The target was a PDZ/DHR/GLGF domain protein from Gammaproteobacteria.

Target sequence: MKTIIAALILCFACTGYAGEKGSIGFSGDVAVDGFFNPEIASFKVKEVYADSPAEKAGLMAGDEVLAIEDCEIPGCDTDDAQELMERAPGEELRLKVKTKEGEEKDIVIKVGEPK

Starting nanobody (VHH) sequence: EVQLVESGGGLVQPGGSLRLSCAASGFTFSNYWMYWVRQAPGKGLEWVATINKDGSSTYYVDSVKGRFTISRDNAKKSLYLQMNSLRAEDTAVYYCARPVLKFDDGVLENSPFDYRGQGTLVTVSS

Modelled complex:
């Protein structure tokens, strides 16, 4: 049985969605629940790339993402999360995060040029 | 540190049975759906079975339905795969996996199998 995540990637390629997706500058691990329509159970920042929009916005490795825009974690569908994070250069991406110290804060990433 | 340690593999004749175990540590086991995946010689990873957090829902690839049973014991932080009526085509290294996707620079990868143990070999041969 194919994973819903694979179907999402294929739909992206099939939709003719050729938007100008910019760079935000971090990597993370995303735990998911469910089988057919996965929801994000947790989203932990693994690496924040040097001189990146994420670094300039104050995102730190080890931060846990609690929301992507209005899509709260846990619960946010992987489809919705992917769409929300596809931002053009110059646009803003808003994250709510919990730091290693337990502080919740809003991070606003100004999306950079692609790559 | 997340650790997943598989055991229970071995050599078995067609029609035989094996029970695989997976010991989990380094995370709150009961908060995660869990997977069994396998890799046959010379092939890619194939999903086998999935179980939700409390074990109330289970899912199987068609080729193992009716023969394999996934289960879990949250108190022991353990995942199991009971394999009955084994066939030569079931020969593979079996891994338990925590379903985690990698995110990199705005893109979610489509494979949750990177968070897996070192595997246990099942050989079904007459």
């Amino acid at each position: 049985m194919k994973t819903i995540i694979a179907a999402l990637i294929l739909c992206f390629a099939c939709t003719g969605y050729a938007g100008e997706k910019g760079s935000i500058g971090f990597s993370g691990d995303v735990a998911v629940d469910g089988f057919f329509n996965p929801e994000i159970a947790s989203f932990k920042v693994k690496e924040v790339y040097a001189d990146s929009p994420a670094e300039k916005a104050g995102l730190m490795a080890g931060d846990e993402v609690l929301a992507i825009e209005d899509c709260e974690i846990p619960g946010c569908d992987t489809d919705d999360a992917q769409e929300l994070m596809e931002r053009a250069p110059g646009e803003e991406l808003r994250l709510k995060v919990k730091t290693k110290e337990g502080e919740e804060k809003d991070i606003v990433i100004k999306v950079g040029e692609p790559k | 540190e997340v650790q997943l340690v598989e055991s229970g593999g071995g050599l078995v004749q067609p029609g035989g049975s094996l029970r695989l175990s997976c010991a989990a540590s380094g995370f709150t086991f009961s908060n995660y759906w869990m997977y069994w995946v396998r890799q046959a010689p010379g092939k890619g990873l194939e999903w086998v079975a999935t179980i939700n957090k409390d074990g109330s829902s289970t899912y199987y690839v068609d080729s193992v339905k009716g023969r394999f049973t996934i289960s879990r014991d949250n108190a022991k932080k353990s995942l199991y795969l009971q394999m009955n009526s084994l066939r030569a085509e079931d020969t593979a290294v079996y891994y338990c996996a925590r379903p985690v996707l990698k995110f990199d620079d705005g893109v979610l990868e489509n494979s949750p199998f990177d968070y897996r143990g070192q595997g246990t070999l099942v050989t079904v041969s007459s």

Every structure and outcome here reflects how a prediction model saw the interface, and none was measured in a laboratory.

The first trial made two mutations in the binder's CDR3, L to I at position 108 and E to P at position 109, and computed binding stayed about level. L108 had rested against target V30 and T78. Isoleucine, which branches closer to the backbone, let go of V30 but kept T78 and the backbone hydrogen bond to target Q82. Neither residue at 109 made a lasting target contact, which may explain why proline was accepted. The starting design remained the template, the design on which further mutations were made.

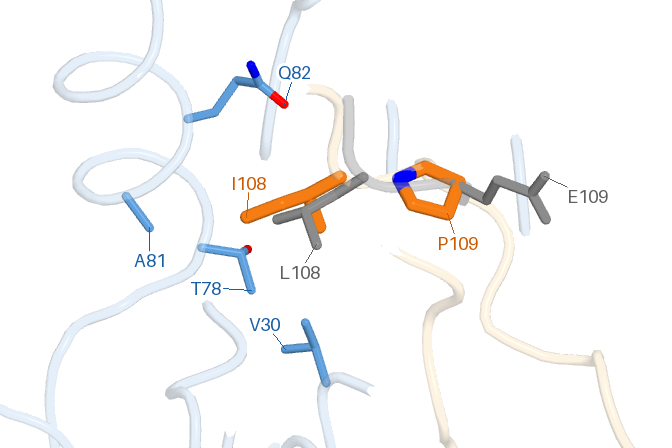
L to I at position 108 and E to P at position 109, with old side chains gray, new ones orange, and target V30, T78, A81 and Q82 blue. Only one of the repeated predictions is pictured each time, with dashes for its possible hydrogen bonds; the text follows the consensus of the predictions, so the two can differ.

Trial 2 changed L to G at position 101 in CDR3 and gave a poorer predicted binder. Glycine preserved the backbone hydrogen bond with target V30, but had no side chain to replace leucine's packing against target I5 and V32. Binder V100 and F103 also lost some packing, so a more flexible loop may have added to the cost. Leucine stayed.

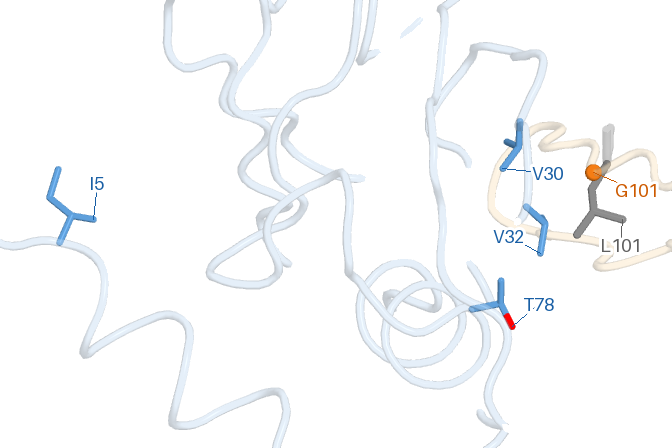
L to G at position 101, with target I5, V30, V32 and T78.

Trial 3, Y to R at position 32 in CDR1, outperformed the template in silico. Tyrosine had simply leaned on target A31. Arginine formed a salt bridge with target D33, hydrogen-bonded to the backbone of target V32, and packed against target D33 and A41. A long, positive side chain appeared to suit this acidic spot, even though binder K53 gave up its own bridge to D33 and L108 lost its bond to target Q82. This design became the template.

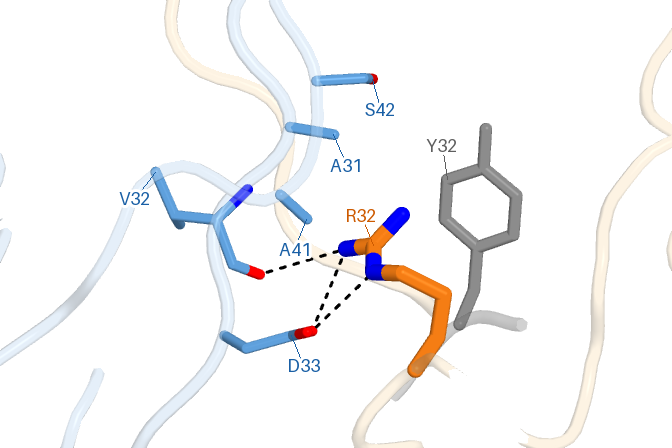
Y to R at position 32, with target A31, V32, D33 and A41.

In trial 4, E to D at position 109 was predicted to be tolerated. The shorter acid, like the longer one, had no stable partner on the target, consistent with a side chain that contributed little to the interface. With nothing gained overall, E109 was retained.

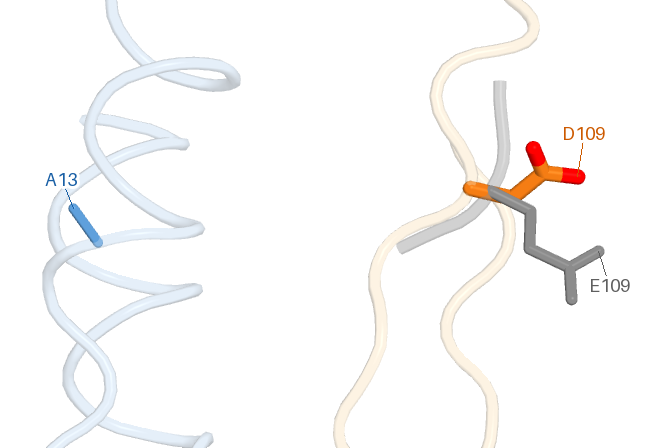
E to D at position 109, with target A13.

Trial 5 changed Y to F at position 35 in CDR1, and computed binding went down. Tyrosine had hydrogen-bonded to the backbone of target G34 and touched target I4. Phenylalanine lacks only the hydroxyl, yet it held neither contact, suggesting that the hydrogen bond also kept the ring in place. The template kept Y35.

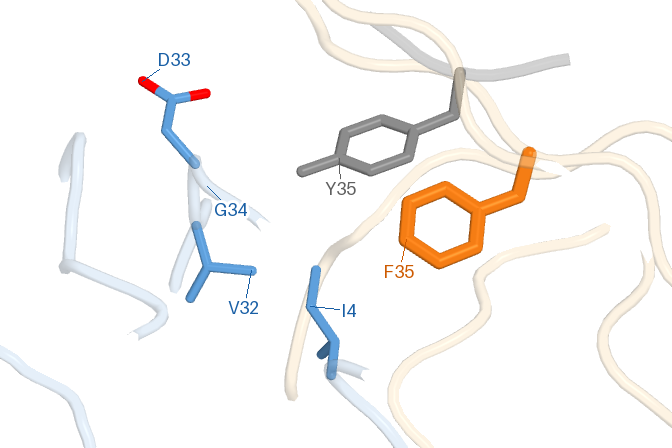
Y to F at position 35, with target I4, V32, D33 and G34.

With L to W at position 108 in trial 6, predicted affinity was lower. Leucine in this template packed only against target V30, whereas tryptophan also reached target F43, A81, Q82 and M85. However, binder V100 came away from target D29 and A31. The bulky ring may have made room for itself by disturbing the loop's fit along the target strand, a reminder that wider contact need not improve a design. The mutation was dropped.

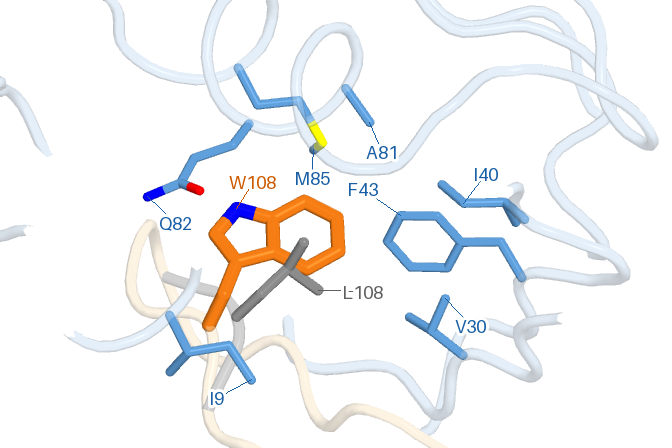
L to W at position 108, with target V30, F43, A81, Q82 and M85.

Trial 7 changed R to I at position 32 and underperformed in silico. Isoleucine only grazed target D33. Short and nonpolar, it could supply neither arginine's salt bridge to that residue nor its hydrogen bond to the backbone of target V32. Binder L108 regained its bond to target Q82, but this apparently did not compensate, and R32 stayed.

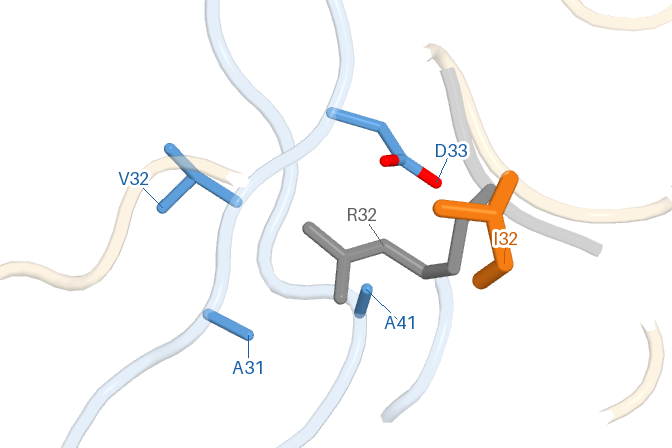
R to I at position 32, with target A31, V32, D33 and A41.

In trial 8, R to H at position 32 was predicted to be damaging. Histidine also made only glancing contact with target D33. It is polar, but shorter than arginine and mostly uncharged at neutral pH. Taken with tyrosine and isoleucine, this suggested that the position rewarded reach and positive charge together. The template was unchanged.

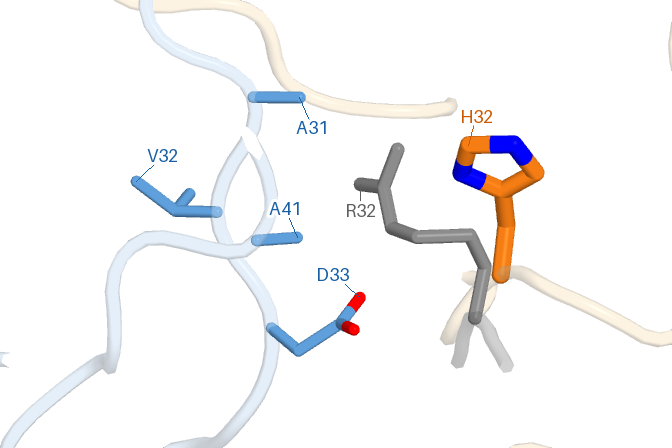
R to H at position 32, with target A31, V32, D33 and A41.

Trial 9, F to W at position 103 in CDR3, left predicted affinity about the same. Phenylalanine had nestled among target I24, F26, S27, G28, F43 and M85. Tryptophan lost the packing with I24 and G28 but kept the rest, along with the backbone hydrogen bond to target G28. This largely hydrophobic patch seemed to accept a bigger ring without rewarding it, and F103 remained.

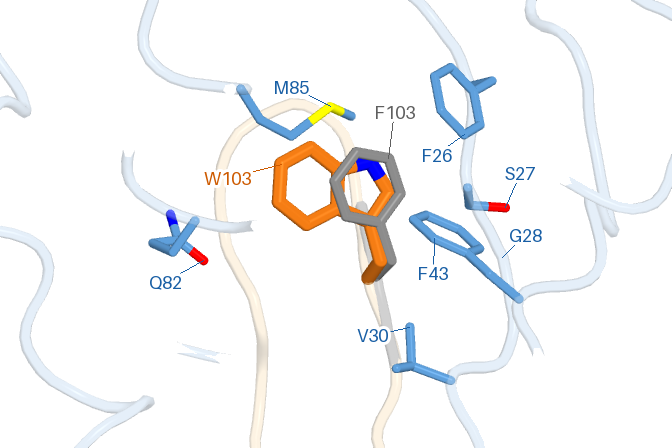
F to W at position 103, with target F26, S27, G28, F43 and M85.

Trial 10 changed L to E at position 108 and produced a far poorer predicted binder. Glutamate lost leucine's contact with target V30 and found no lasting replacement. The binder shifted on the target, and its D105 lost a hydrogen bond to target S23. A charge is costly to bury among nonpolar side chains, which probably explains why the disturbance spread. L108 was kept.

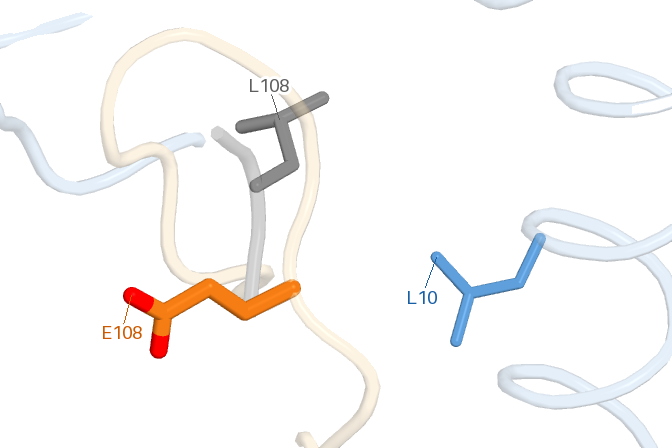
L to E at position 108, with the old binder laid onto the new pose and target L10 drawn.

Trial 11 changed P to L at position 99 in CDR3, and computed binding went up. Both residues packed against target V32 and shared a backbone hydrogen bond with it, so the direct contacts did not explain the gain. Removing proline's ring may have let the loop settle more comfortably, and farther along it L108 recovered its backbone bond to target Q82. The new template carried R32 and L99.

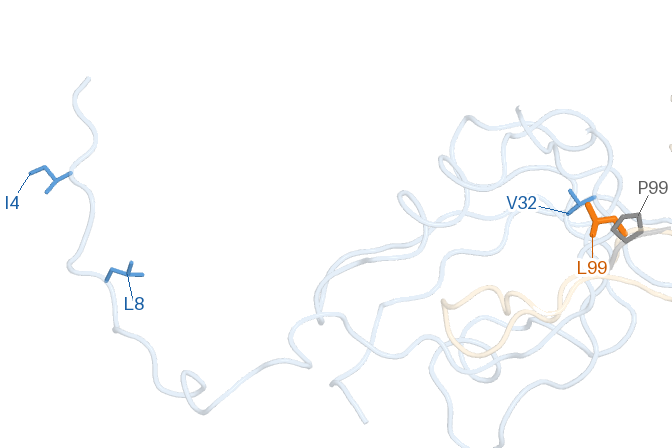
P to L at position 99, with target I4, L8 and V32.

In trial 12, L to V at position 99 performed on a par with the template in silico. Valine kept the packing and backbone bond with target V32, although binder L108 again lost its bond to target Q82. Either aliphatic residue seemed adequate, fitting the idea that replacing proline mattered more than exact size. L99 was retained.

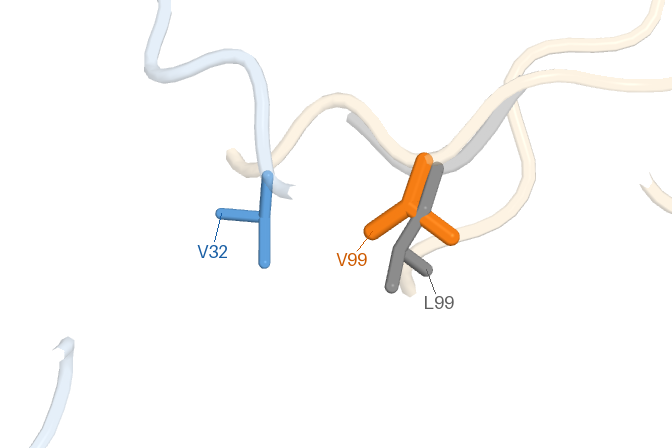
L to V at position 99, with the old binder laid onto the new pose and target V32 drawn.

Trial 13, L to Q at position 101, was predicted to be tolerated. Like leucine, glutamine bonded through its backbone to target V30 and lay against target V32. Set beside the glycine result, this suggested that the position needed some side chain for packing, though not a strongly hydrophobic one. The template did not change.

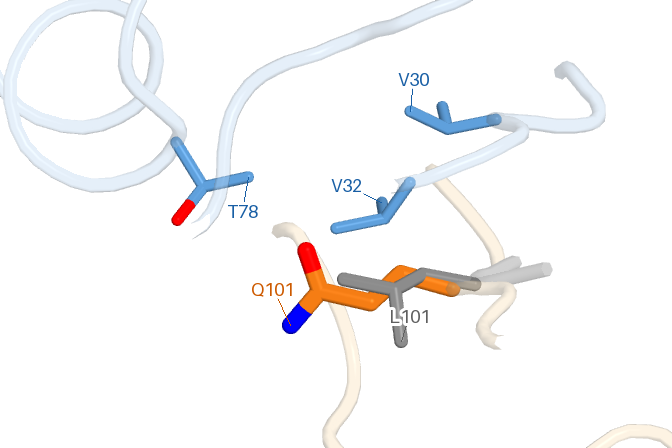
L to Q at position 101, with target V30, V32 and T78.

Trial 14 combined W to N at position 33 in CDR1 with L to Q at position 108, and predicted affinity was far lower. W33 had covered target D33 and G34, while L108 had touched target V30 and bonded to target Q82. The variant could not be placed reliably on the target, so its new contacts were unknown. Losing nonpolar surface in two loops at once was a plausible cause, but the blame could not be divided. Both mutations were discarded.

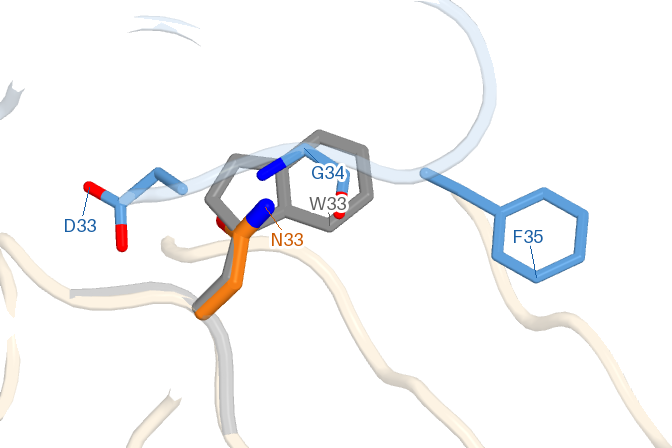
W to N at position 33, with the variant laid onto the earlier design's pose beside target D33, G34 and F35.

Trial 15 paired L to A at position 101 with F to H at position 103, and the combination was predicted to be advantageous. Alanine packed against target V30 instead of V32 and kept its backbone bond. Histidine preserved the packing with target F26, G28, F43 and M85 and the backbone bond to G28, while adding a hydrogen bond to the backbone of F26. Binder L108 moved from target V30 to T78 and M85. A ring able to both pack and hydrogen-bond may have suited the strand edge, but neither mutation was tested alone. Both joined the template.

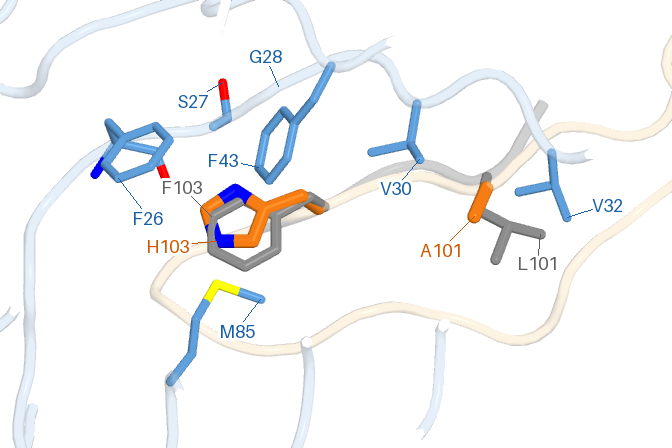
L to A at position 101 and F to H at position 103, with target F26, G28, V30, V32, F43 and M85.

Trial 16 changed A to L at position 101 and G to L at position 106, both in CDR3, and computed binding went down sharply. L101 added contacts with target V32 and T78. L106 traded glycine's backbone bond to target Q82 for one to K21, and pressed against target K21, G22, I24, M85 and R87. Meanwhile, binder H103 lost its bond to target F26 and its contact with M85. The extra bulk may have crowded the histidine, although neither mutation could be singled out. The template kept A101 and G106.

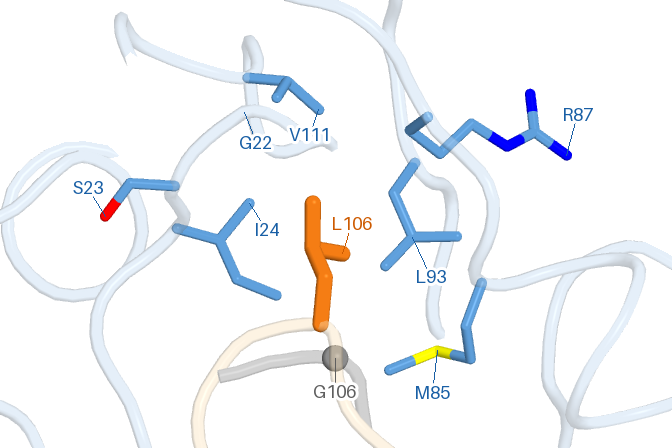
G to L at position 106, with target G22, S23, I24, M85 and R87.

In trial 17, L to I at position 108 gave a comparable predicted binder. Isoleucine lost target T78 but held on to target M85 and the backbone bond to Q82. As in the first trial, a nonpolar side chain of the same size appeared sufficient. L108 stayed.

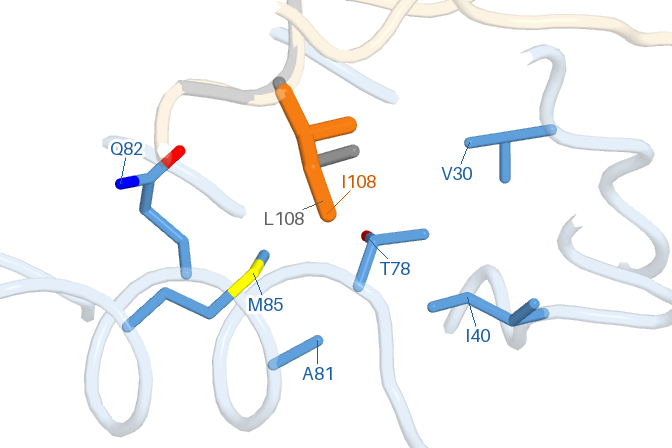
L to I at position 108, with target T78, A81, Q82 and M85.

The best design overall came from trial 15. It carried Y to R at position 32, P to L at position 99, L to A at position 101 and F to H at position 103. It was a far better predicted binder than the starting design, and its interface was modelled with confidence.

Final sequence: EVQLVESGGGLVQPGGSLRLSCAASGFTFSNRWMYWVRQAPGKGLEWVATINKDGSSTYYVDSVKGRFTISRDNAKKSLYLQMNSLRAEDTAVYYCARLVAKHDDGVLENSPFDYRGQGTLVTVSS

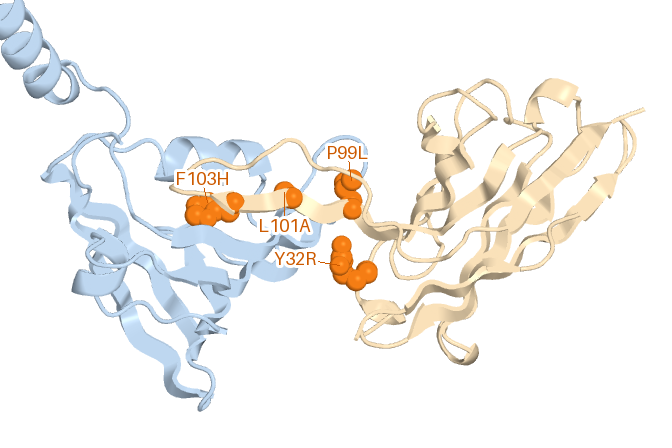
The whole final complex, with the target pale blue, the binder pale orange, and side chains that differ from the start as orange spheres.

The predictions favored a CDR3 that ran along the target's strand, with binder positions 99, 101, 103 and 105 pairing backbone to backbone with target V32, V30, G28 and F26. Position 99 did well with leucine or valine. Position 101 accepted leucine or glutamine and position 103 accepted different aromatic rings, with alanine and histidine the best pairing tried. Position 108 preferred a medium-sized nonpolar residue facing the target helix around M85. Binder D105 also bonded to the target loop around S23, although it was never varied.

In CDR1, the predictions favored arginine at 32 to meet target D33 and tyrosine at 35 to reach the backbone of target G34, while binder W33, W47 and Y59 gathered around target F35. They argued against proline at 99, glycine at 101, uncharged residues at 32, loss of the hydroxyl at 35, and an acid or a bulky ring at 108. Replacing W33 or G106 also looked risky, though each was changed only alongside another mutation.